# Designing a minibinder for a DUF952 protein

A proline sits on a strand of our target, a DUF952 domain-containing protein from Alphaproteobacteria, offering a small nonpolar ring in a site otherwise rich in charged side chains. Facing it is an 88-residue minibinder that meets the target with two helices.

Target sequence: MRTIYKICDAAAWRDAERAAVYRGSADDARDGFIHFSTAPQLAGTLARHYAGKADLKLIAVDAAALGDRLRWEPSRGGELFPHLYGELPISAVTGVHDLATRPDGSHLVPELAP

Starting binder: SSAEELREKLRITQEYLRRLRQLLARTQYKYQEKRRQFRIEGPGAPPGERRRQREEIRALRDHIESLRERIEDLEELERELEEEIRRQ

A model of the two together, with the target as the first chain:
Amino acid sequence: MRTIYKICDAAAWRDAERAAVYRGSADDARDGFIHFSTAPQLAGTLARHYAGKADLKLIAVDAAALGDRLRWEPSRGGELFPHLYGELPISAVTGVHDLATRPDGSHLVPELAP
Amino acid sequence: SSAEELREKLRITQEYLRRLRQLLARTQYKYQEKRRQFRIEGPGAPPGERRRQREEIRALRDHIESLRERIEDLEELERELEEEIRRQ
Repeated sequence: MRTIYKICDAAAWRDAERAAVYRGSADDARDGFIHFSTAPQLAGTLARHYAGKADLKLIAVDAAALGDRLRWEPSRGGELFPHLYGELPISAVTGVHDLATRPDGSHLVPELAP
Repeated sequence: SSAEELREKLRITQEYLRRLRQLLARTQYKYQEKRRQFRIEGPGAPPGERRRQREEIRALRDHIESLRERIEDLEELERELEEEIRRQ
């Protein structure tokens, strides 16, 4: 099983739970796909895009459950990131974690399966 | 196998570049349309509506800049992959 991760606002996640589907952030909508990260990629994603932000959830997802809509596409430097072209069904979620913040605004990432 | 992996990554990169270029073109078109509408309709619109329109135009411009940077980075990656494949 390959687990991939989405960082999102806790309020957005509550809405997704009620709707049984997560439609992505405003940035995801503009890009046309939902951005995910692998476990090794999370620290970079948090530092580049979420520094100082609170009330975040870390959503664990089984990549195999997403099928062909999940594409692995390069960013700067050629590293492949998982991009979901479509909505994330709640049934694909394998875990939900709170991301606590340190006083300096960085995040405490829970221990994650590879 | 290594050469095949490089060629597959090149194909993926080129397909993604094509989609990003299409998105850039659509975003540029939307930006120009919103600017035209703002020039025509903005002076008569309620103040809150004008603020919303200005914010939308700014967001579109920022998105265009971000897309151009991503495309440039991926074009560099494309060139690097092509060169590496030639060395195989």

That proline is the target's Pro74, and the binder's Thr13, Tyr16, Leu74 and Leu77 all start out against it. In each round, a script makes one or two changes to the parent, the best design so far. All structures and binding verdicts here are computed, and none has been checked by experiment.

## 1. What does Leu74Tyr do on the binder's second helix?

Result: Predicted affinity decreases sharply, and the starting design remains the parent.

The binder's Leu74 rests on the target's Pro74, whereas the tyrosine variant cannot be placed on the target with confidence. A long, rigid ring with a polar tip may not fit the space that leucine occupies.

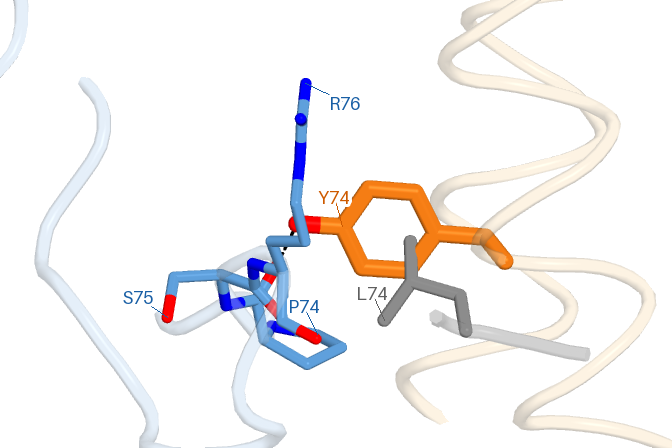
Leu74Tyr near target Pro74, Ser75 and Arg76, with the old side chain in gray, the new one in orange and target residues in blue. Throughout, dashed lines are the polar contacts of just the one model drawn; the description keeps to bonds found in a majority of the models.

## 2. How does Tyr16Asn on the first helix fare?

Result: The variant is a far poorer predicted binder and is dropped.

The binder's Tyr16 lies against the target's Phe33, Glu73, Pro74 and His83. With asparagine, no reliable binding arrangement emerges. A short polar amide probably cannot cover this ring-rich patch as an aromatic side chain does.

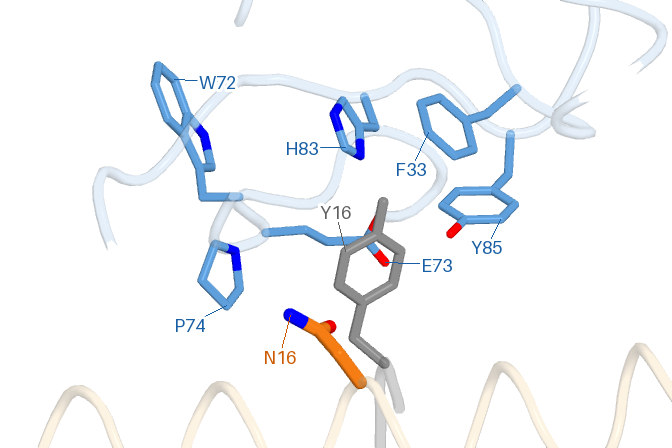
Tyr16Asn among target residues including Phe33, Glu73, Pro74 and His83.

## 3. What happens with His63Arg and Asp73Glu?

Result: Computed binding goes down steeply, so neither change is kept.

On the parent's second helix, His63 leans on the target's Arg30 and hydrogen-bonds to its Asp31, while the binder's Asp73 forms a salt bridge with target Arg76. The variant has no dependable docking position. A new arginine might repel Arg30, or the longer glutamate might misalign the bridge, but the two effects cannot be separated.

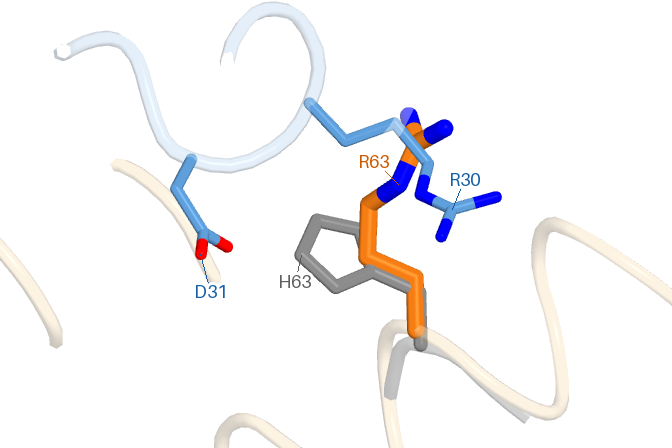
His63Arg beside target Arg30 and Asp31, with the variant laid onto the parent's pose.

## 4. What follows from Tyr16Ser with Leu77Ile?

Result: The predicted effect is strongly negative, and the parent stands.

Serine removes the binder's ring at position 16, and isoleucine reshapes a second-helix side chain that touches the target's Pro74 and Gly78. The modelled complex becomes too uncertain to read. Losing the ring is a plausible cause given round 2, though isoleucine may contribute.

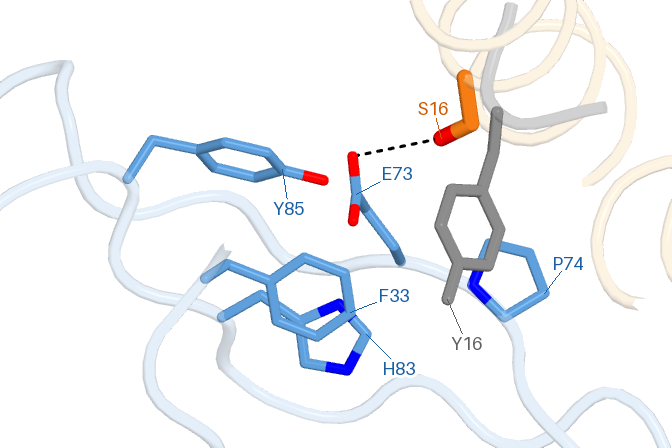
Tyr16Ser with target Phe33, Glu73, Pro74, His83 and Tyr85.

## 5. How do Ile12Met and Glu69Ile affect the design?

Result: The pair is expected to reduce affinity greatly and is discarded.

The binder's Ile12, on the first helix, only grazes the target's Trp72 and Pro74. Its Glu69, on the second, pairs with target Arg76, a salt bridge that isoleucine cannot make. That loss could matter, but without a trustworthy structure for the variant, methionine remains a suspect too.

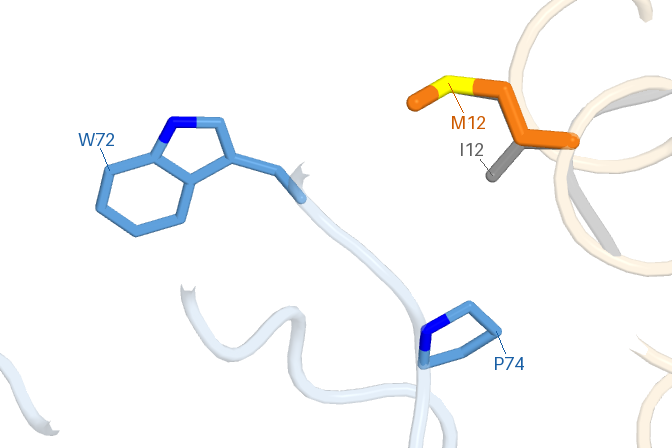
Ile12Met near target Trp72 and Pro74, with the variant overlaid on the parent's pose.

## 6. What is the effect of Tyr16Arg?

Result: Predicted affinity decreases by a wide margin, so tyrosine stays.

Arginine is long and could in principle pair with the target's Glu73, yet the variant finds no convincing fit. A flexible, charged side chain seems a poor substitute for a ring against the target's Phe33 and His83.

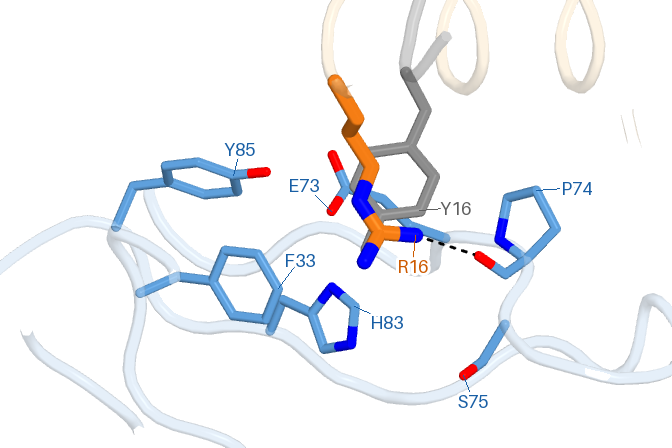
Tyr16Arg among target residues including Phe33, Glu73, Pro74 and His83.

## 7. What do Lys34Ala and Glu72Gly do together?

Result: Computed binding goes up, and this variant becomes the parent.

Binder position 34 is on the first helix and position 72 on the second. Neither keeps up a contact with the target before or after, so contacts do not explain the gain. Glycine usually destabilizes a helix, which makes this outcome hard to anticipate from general rules.

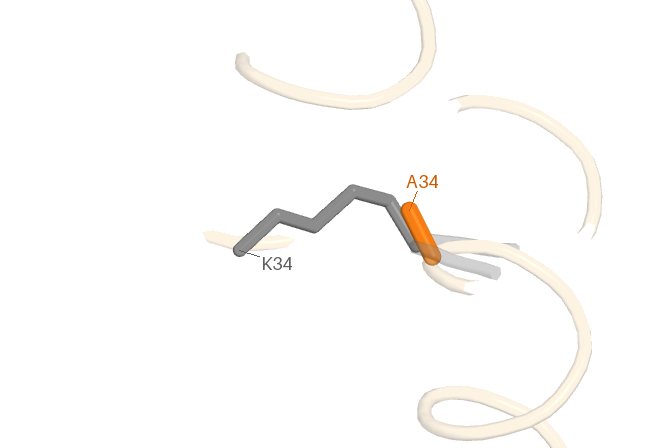
Lys34Ala, with no target residue close enough to be drawn.

## 8. How does the design respond to Lys9Leu?

Result: It is a better predicted binder, and Leu9 is carried forward.

On the first helix, Lys9 lies against the target's Gly78 and hydrogen-bonds to its backbone. Leucine gives up that bond and only brushes the target's Pro74, Gly78 and Leu80. A nonpolar side chain may suit these neighbors better, and leucine favors helices. An exposed hydrogen bond can also be worth little, because water competes for it.

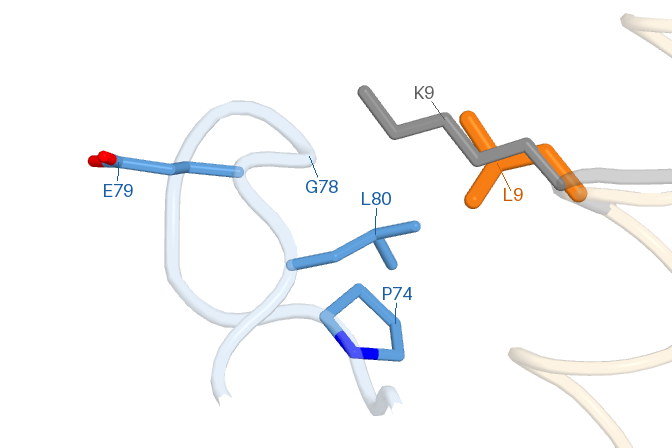
Lys9Leu beside target Pro74, Gly78, Glu79 and Leu80.

## 9. What comes of Ile12Tyr plus Thr13Ile?

Result: Computed binding goes down drastically, and both changes are rejected.

In the parent, Ile12 skims the target's Trp72, Glu73 and Pro74, and Thr13 sits on that same proline. The variant's placement is unreliable. Both replacements add bulk close to the target strand, so crowding by either is a reasonable guess.

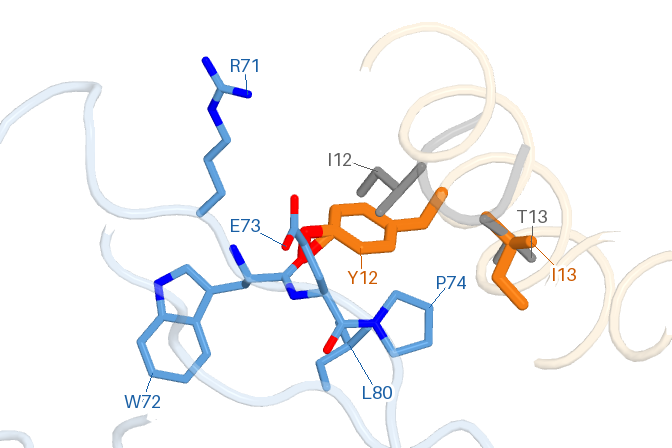
Ile12Tyr and Thr13Ile with target Arg71, Trp72, Glu73, Pro74 and Leu80.

## 10. Where do Arg21Gln and Gln22Asp take the design?

Result: Predicted affinity increases, and both changes enter the parent.

Neither of these first-helix positions engages the target steadily in either design. Nearby, the binder's Arg19 stops pressing against the target's Arg71, although the two like charges remain close. Making the binder more negative may ease repulsion there, but the contacts establish no cause.

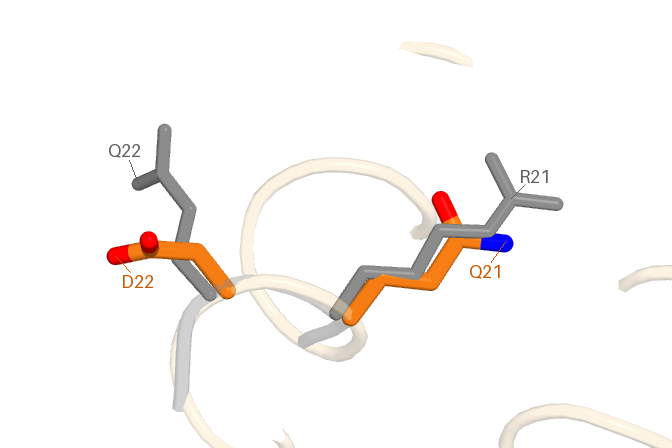
Arg21Gln and Gln22Asp, with no target residue near enough to show.

## 11. What does Ala3Leu do?

Result: Predicted affinity is essentially unchanged, and the parent keeps alanine.

Binder position 3 lies at the start of the first helix, where neither side chain has a lasting contact with the target. The extra nonpolar surface presumably has nothing to bury itself against.

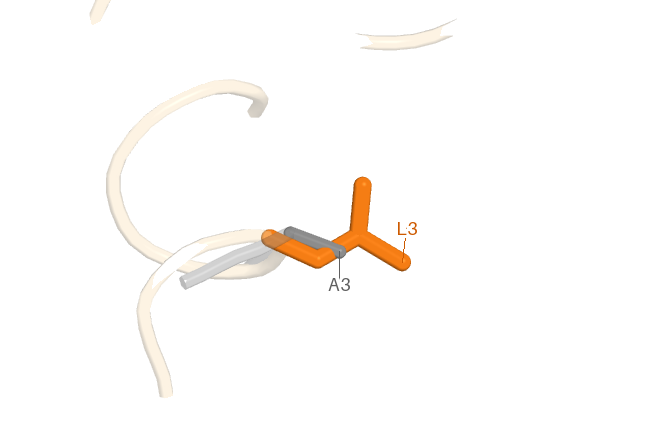
Ala3Leu, with no target residue within drawing range.

## 12. How do Ile57Val and Glu82Lys fare?

Result: The predicted effect is about neutral, so the parent is retained.

Both second-helix positions stay out of steady contact with the target. That may be why the binder tolerates a smaller side chain at one together with a reversed charge at the other.

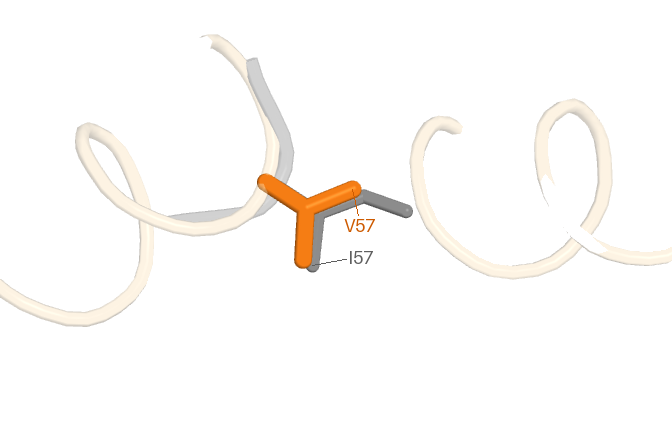
Ile57Val, with no target residue close enough to appear.

## 13. What happens with Leu9Ile and Leu77Val?

Result: The variant is a poorer predicted binder, and both leucines stay.

The binder's Ile9 loses the light touches that leucine makes. Its Val77 meets the target's Gly77 and Gly78 but no longer reaches Pro74, and the salt bridge from binder Glu15 to target Arg71 disappears. Both new residues branch next to the backbone, which alters their reach and suits helices less well, so either could loosen this end of the interface.

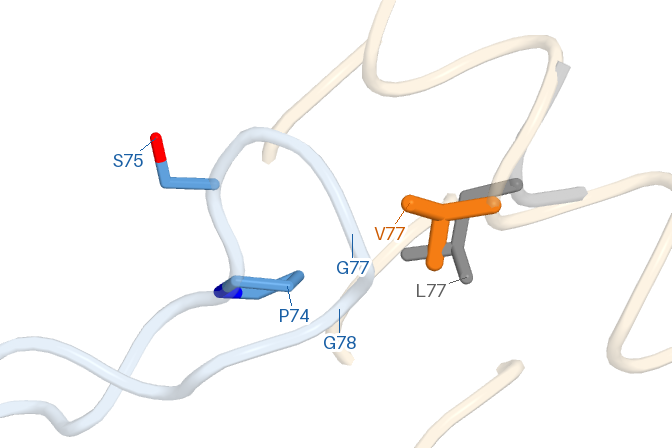
Leu77Val near target Pro74, Ser75, Gly77 and Gly78.

## 14. What is the effect of Ile12Arg with Tyr16Trp?

Result: These changes are expected to reduce affinity severely and are not adopted.

The parent's Ile12 lightly touches the target strand, and its Tyr16 covers the patch around target Phe33 and His83. No credible complex is found for the variant. Tryptophan may be too large despite being aromatic, or arginine may be unwelcome at position 12.

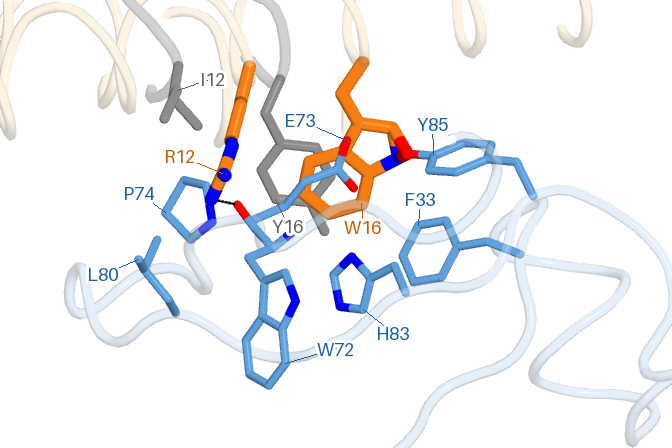
Tyr16Trp and Ile12Arg among target residues including Phe33, Trp72, Pro74 and His83.

## 15. How do Glu15Asp and Leu67Val play out?

Result: The predicted effect is negative, leaving the parent in place.

On the first helix, Asp15 preserves the salt bridge to the target's Arg71, but the binder's Arg19 again presses on that arginine. On the second, Val67 loses leucine's faint contact with target Asp31. The shorter acid may draw like charges together, or valine may be the costly change.

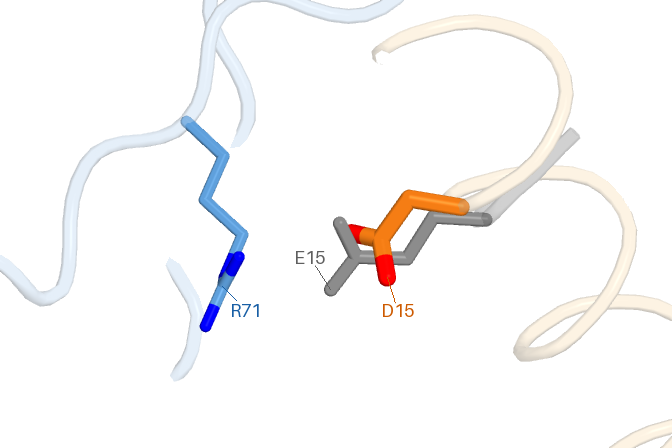
Glu15Asp next to target Arg71.

## 16. What does Tyr16Phe do?

Result: Computed binding holds about level, and the parent keeps tyrosine.

Phenylalanine still lies against the target's Phe33, Glu73 and His83, though the contact with Pro74 drops out. Set beside the asparagine and arginine variants, this suggests that the six-membered ring does the work and the hydroxyl adds little.

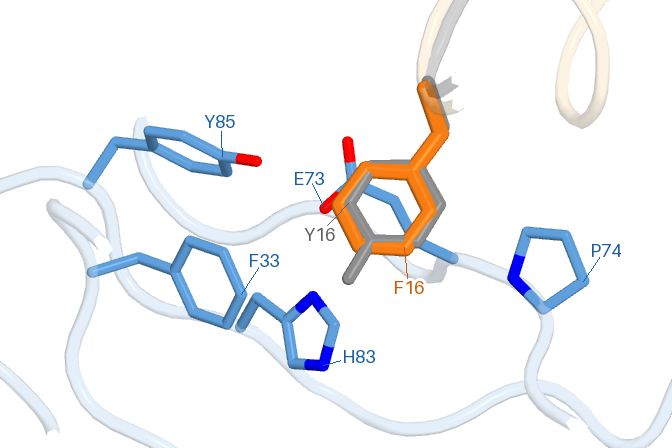
Tyr16Phe with target Phe33, Glu73, Pro74, His83 and Tyr85.

## 17. What follows from Leu23Asp and Leu67Arg?

Result: Predicted affinity decreases, and the pair is set aside.

The first helix's Leu23 rests on the target's Asp31, and aspartate loses that contact, perhaps through charge repulsion. The binder's Arg67 turns a glancing touch into a hydrogen bond to the Asp31 backbone. Elsewhere, binder Leu9 settles onto target Gly78, and binder Ile12 onto target Pro74 and Leu80.

However, the binder's Glu15 loses its bridge to target Arg71, and its Tyr16 leaves target Phe33 and His83. The binder seems to shift, gaining contacts worth less than those it gives up.

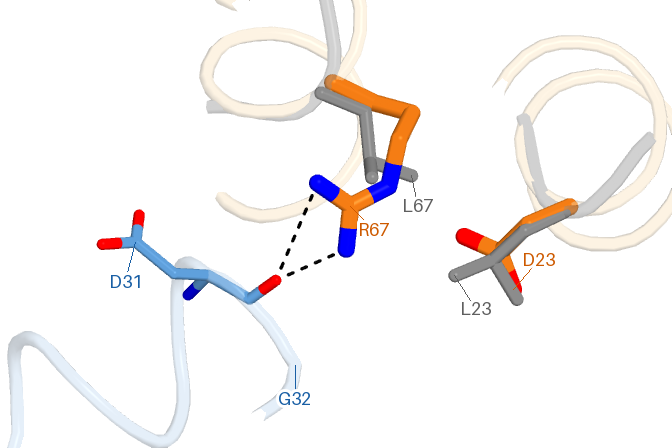
Leu67Arg and Leu23Asp near target Asp31 and Gly32, with the parent laid onto the new pose.

## What this target wants from a binder

The best design is the one from round 10, which carries Lys9Leu, Arg21Gln, Gln22Asp, Lys34Ala and Glu72Gly. It is a far better predicted binder than the start, and its interface is modelled with confidence.

Final binder: SSAEELRELLRITQEYLRRLQDLLARTQYKYQEARRQFRIEGPGAPPGERRRQREEIRALRDHIESLRERIGDLEELERELEEEIRRQ

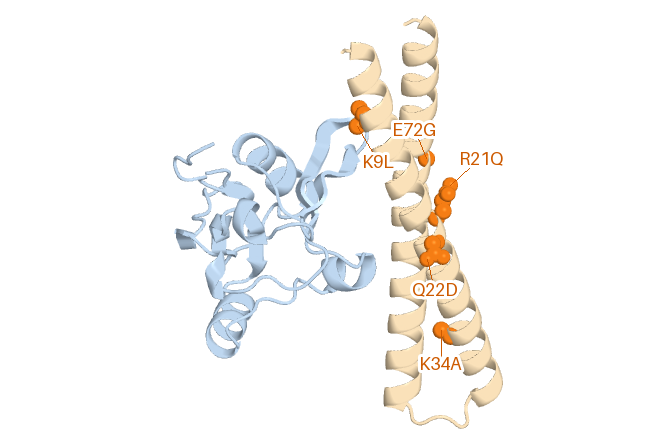
The whole final complex, with the target in pale blue, the binder in pale orange and side chains that differ from the start as orange spheres.

The predictions favor tyrosine or phenylalanine at binder position 16, against the target's Phe33, Glu73 and His83. They also favor keeping the binder's Leu74 and Leu77 on target Pro74, with leucine in place of lysine at nearby position 9.

Around this core, the favored design pairs binder Glu15 with target Arg71, and binder Arg19 with target Glu73. The target's Asp31 receives packing from the binder's Leu23, a hydrogen bond from its His63 and a salt bridge from its Arg70, while binder Asp73 rests against target Arg76. None of these outer positions is changed alone, so their individual needs are less certain.

The predictions most clearly disfavor asparagine or arginine at binder position 16 and tyrosine at 74. Paired changes also argue against added bulk at 12 and 13, and against an acid at 23 facing the target's Asp31. Every predicted gain comes from the rim of the interface or beyond it, with the core side chains left as they are.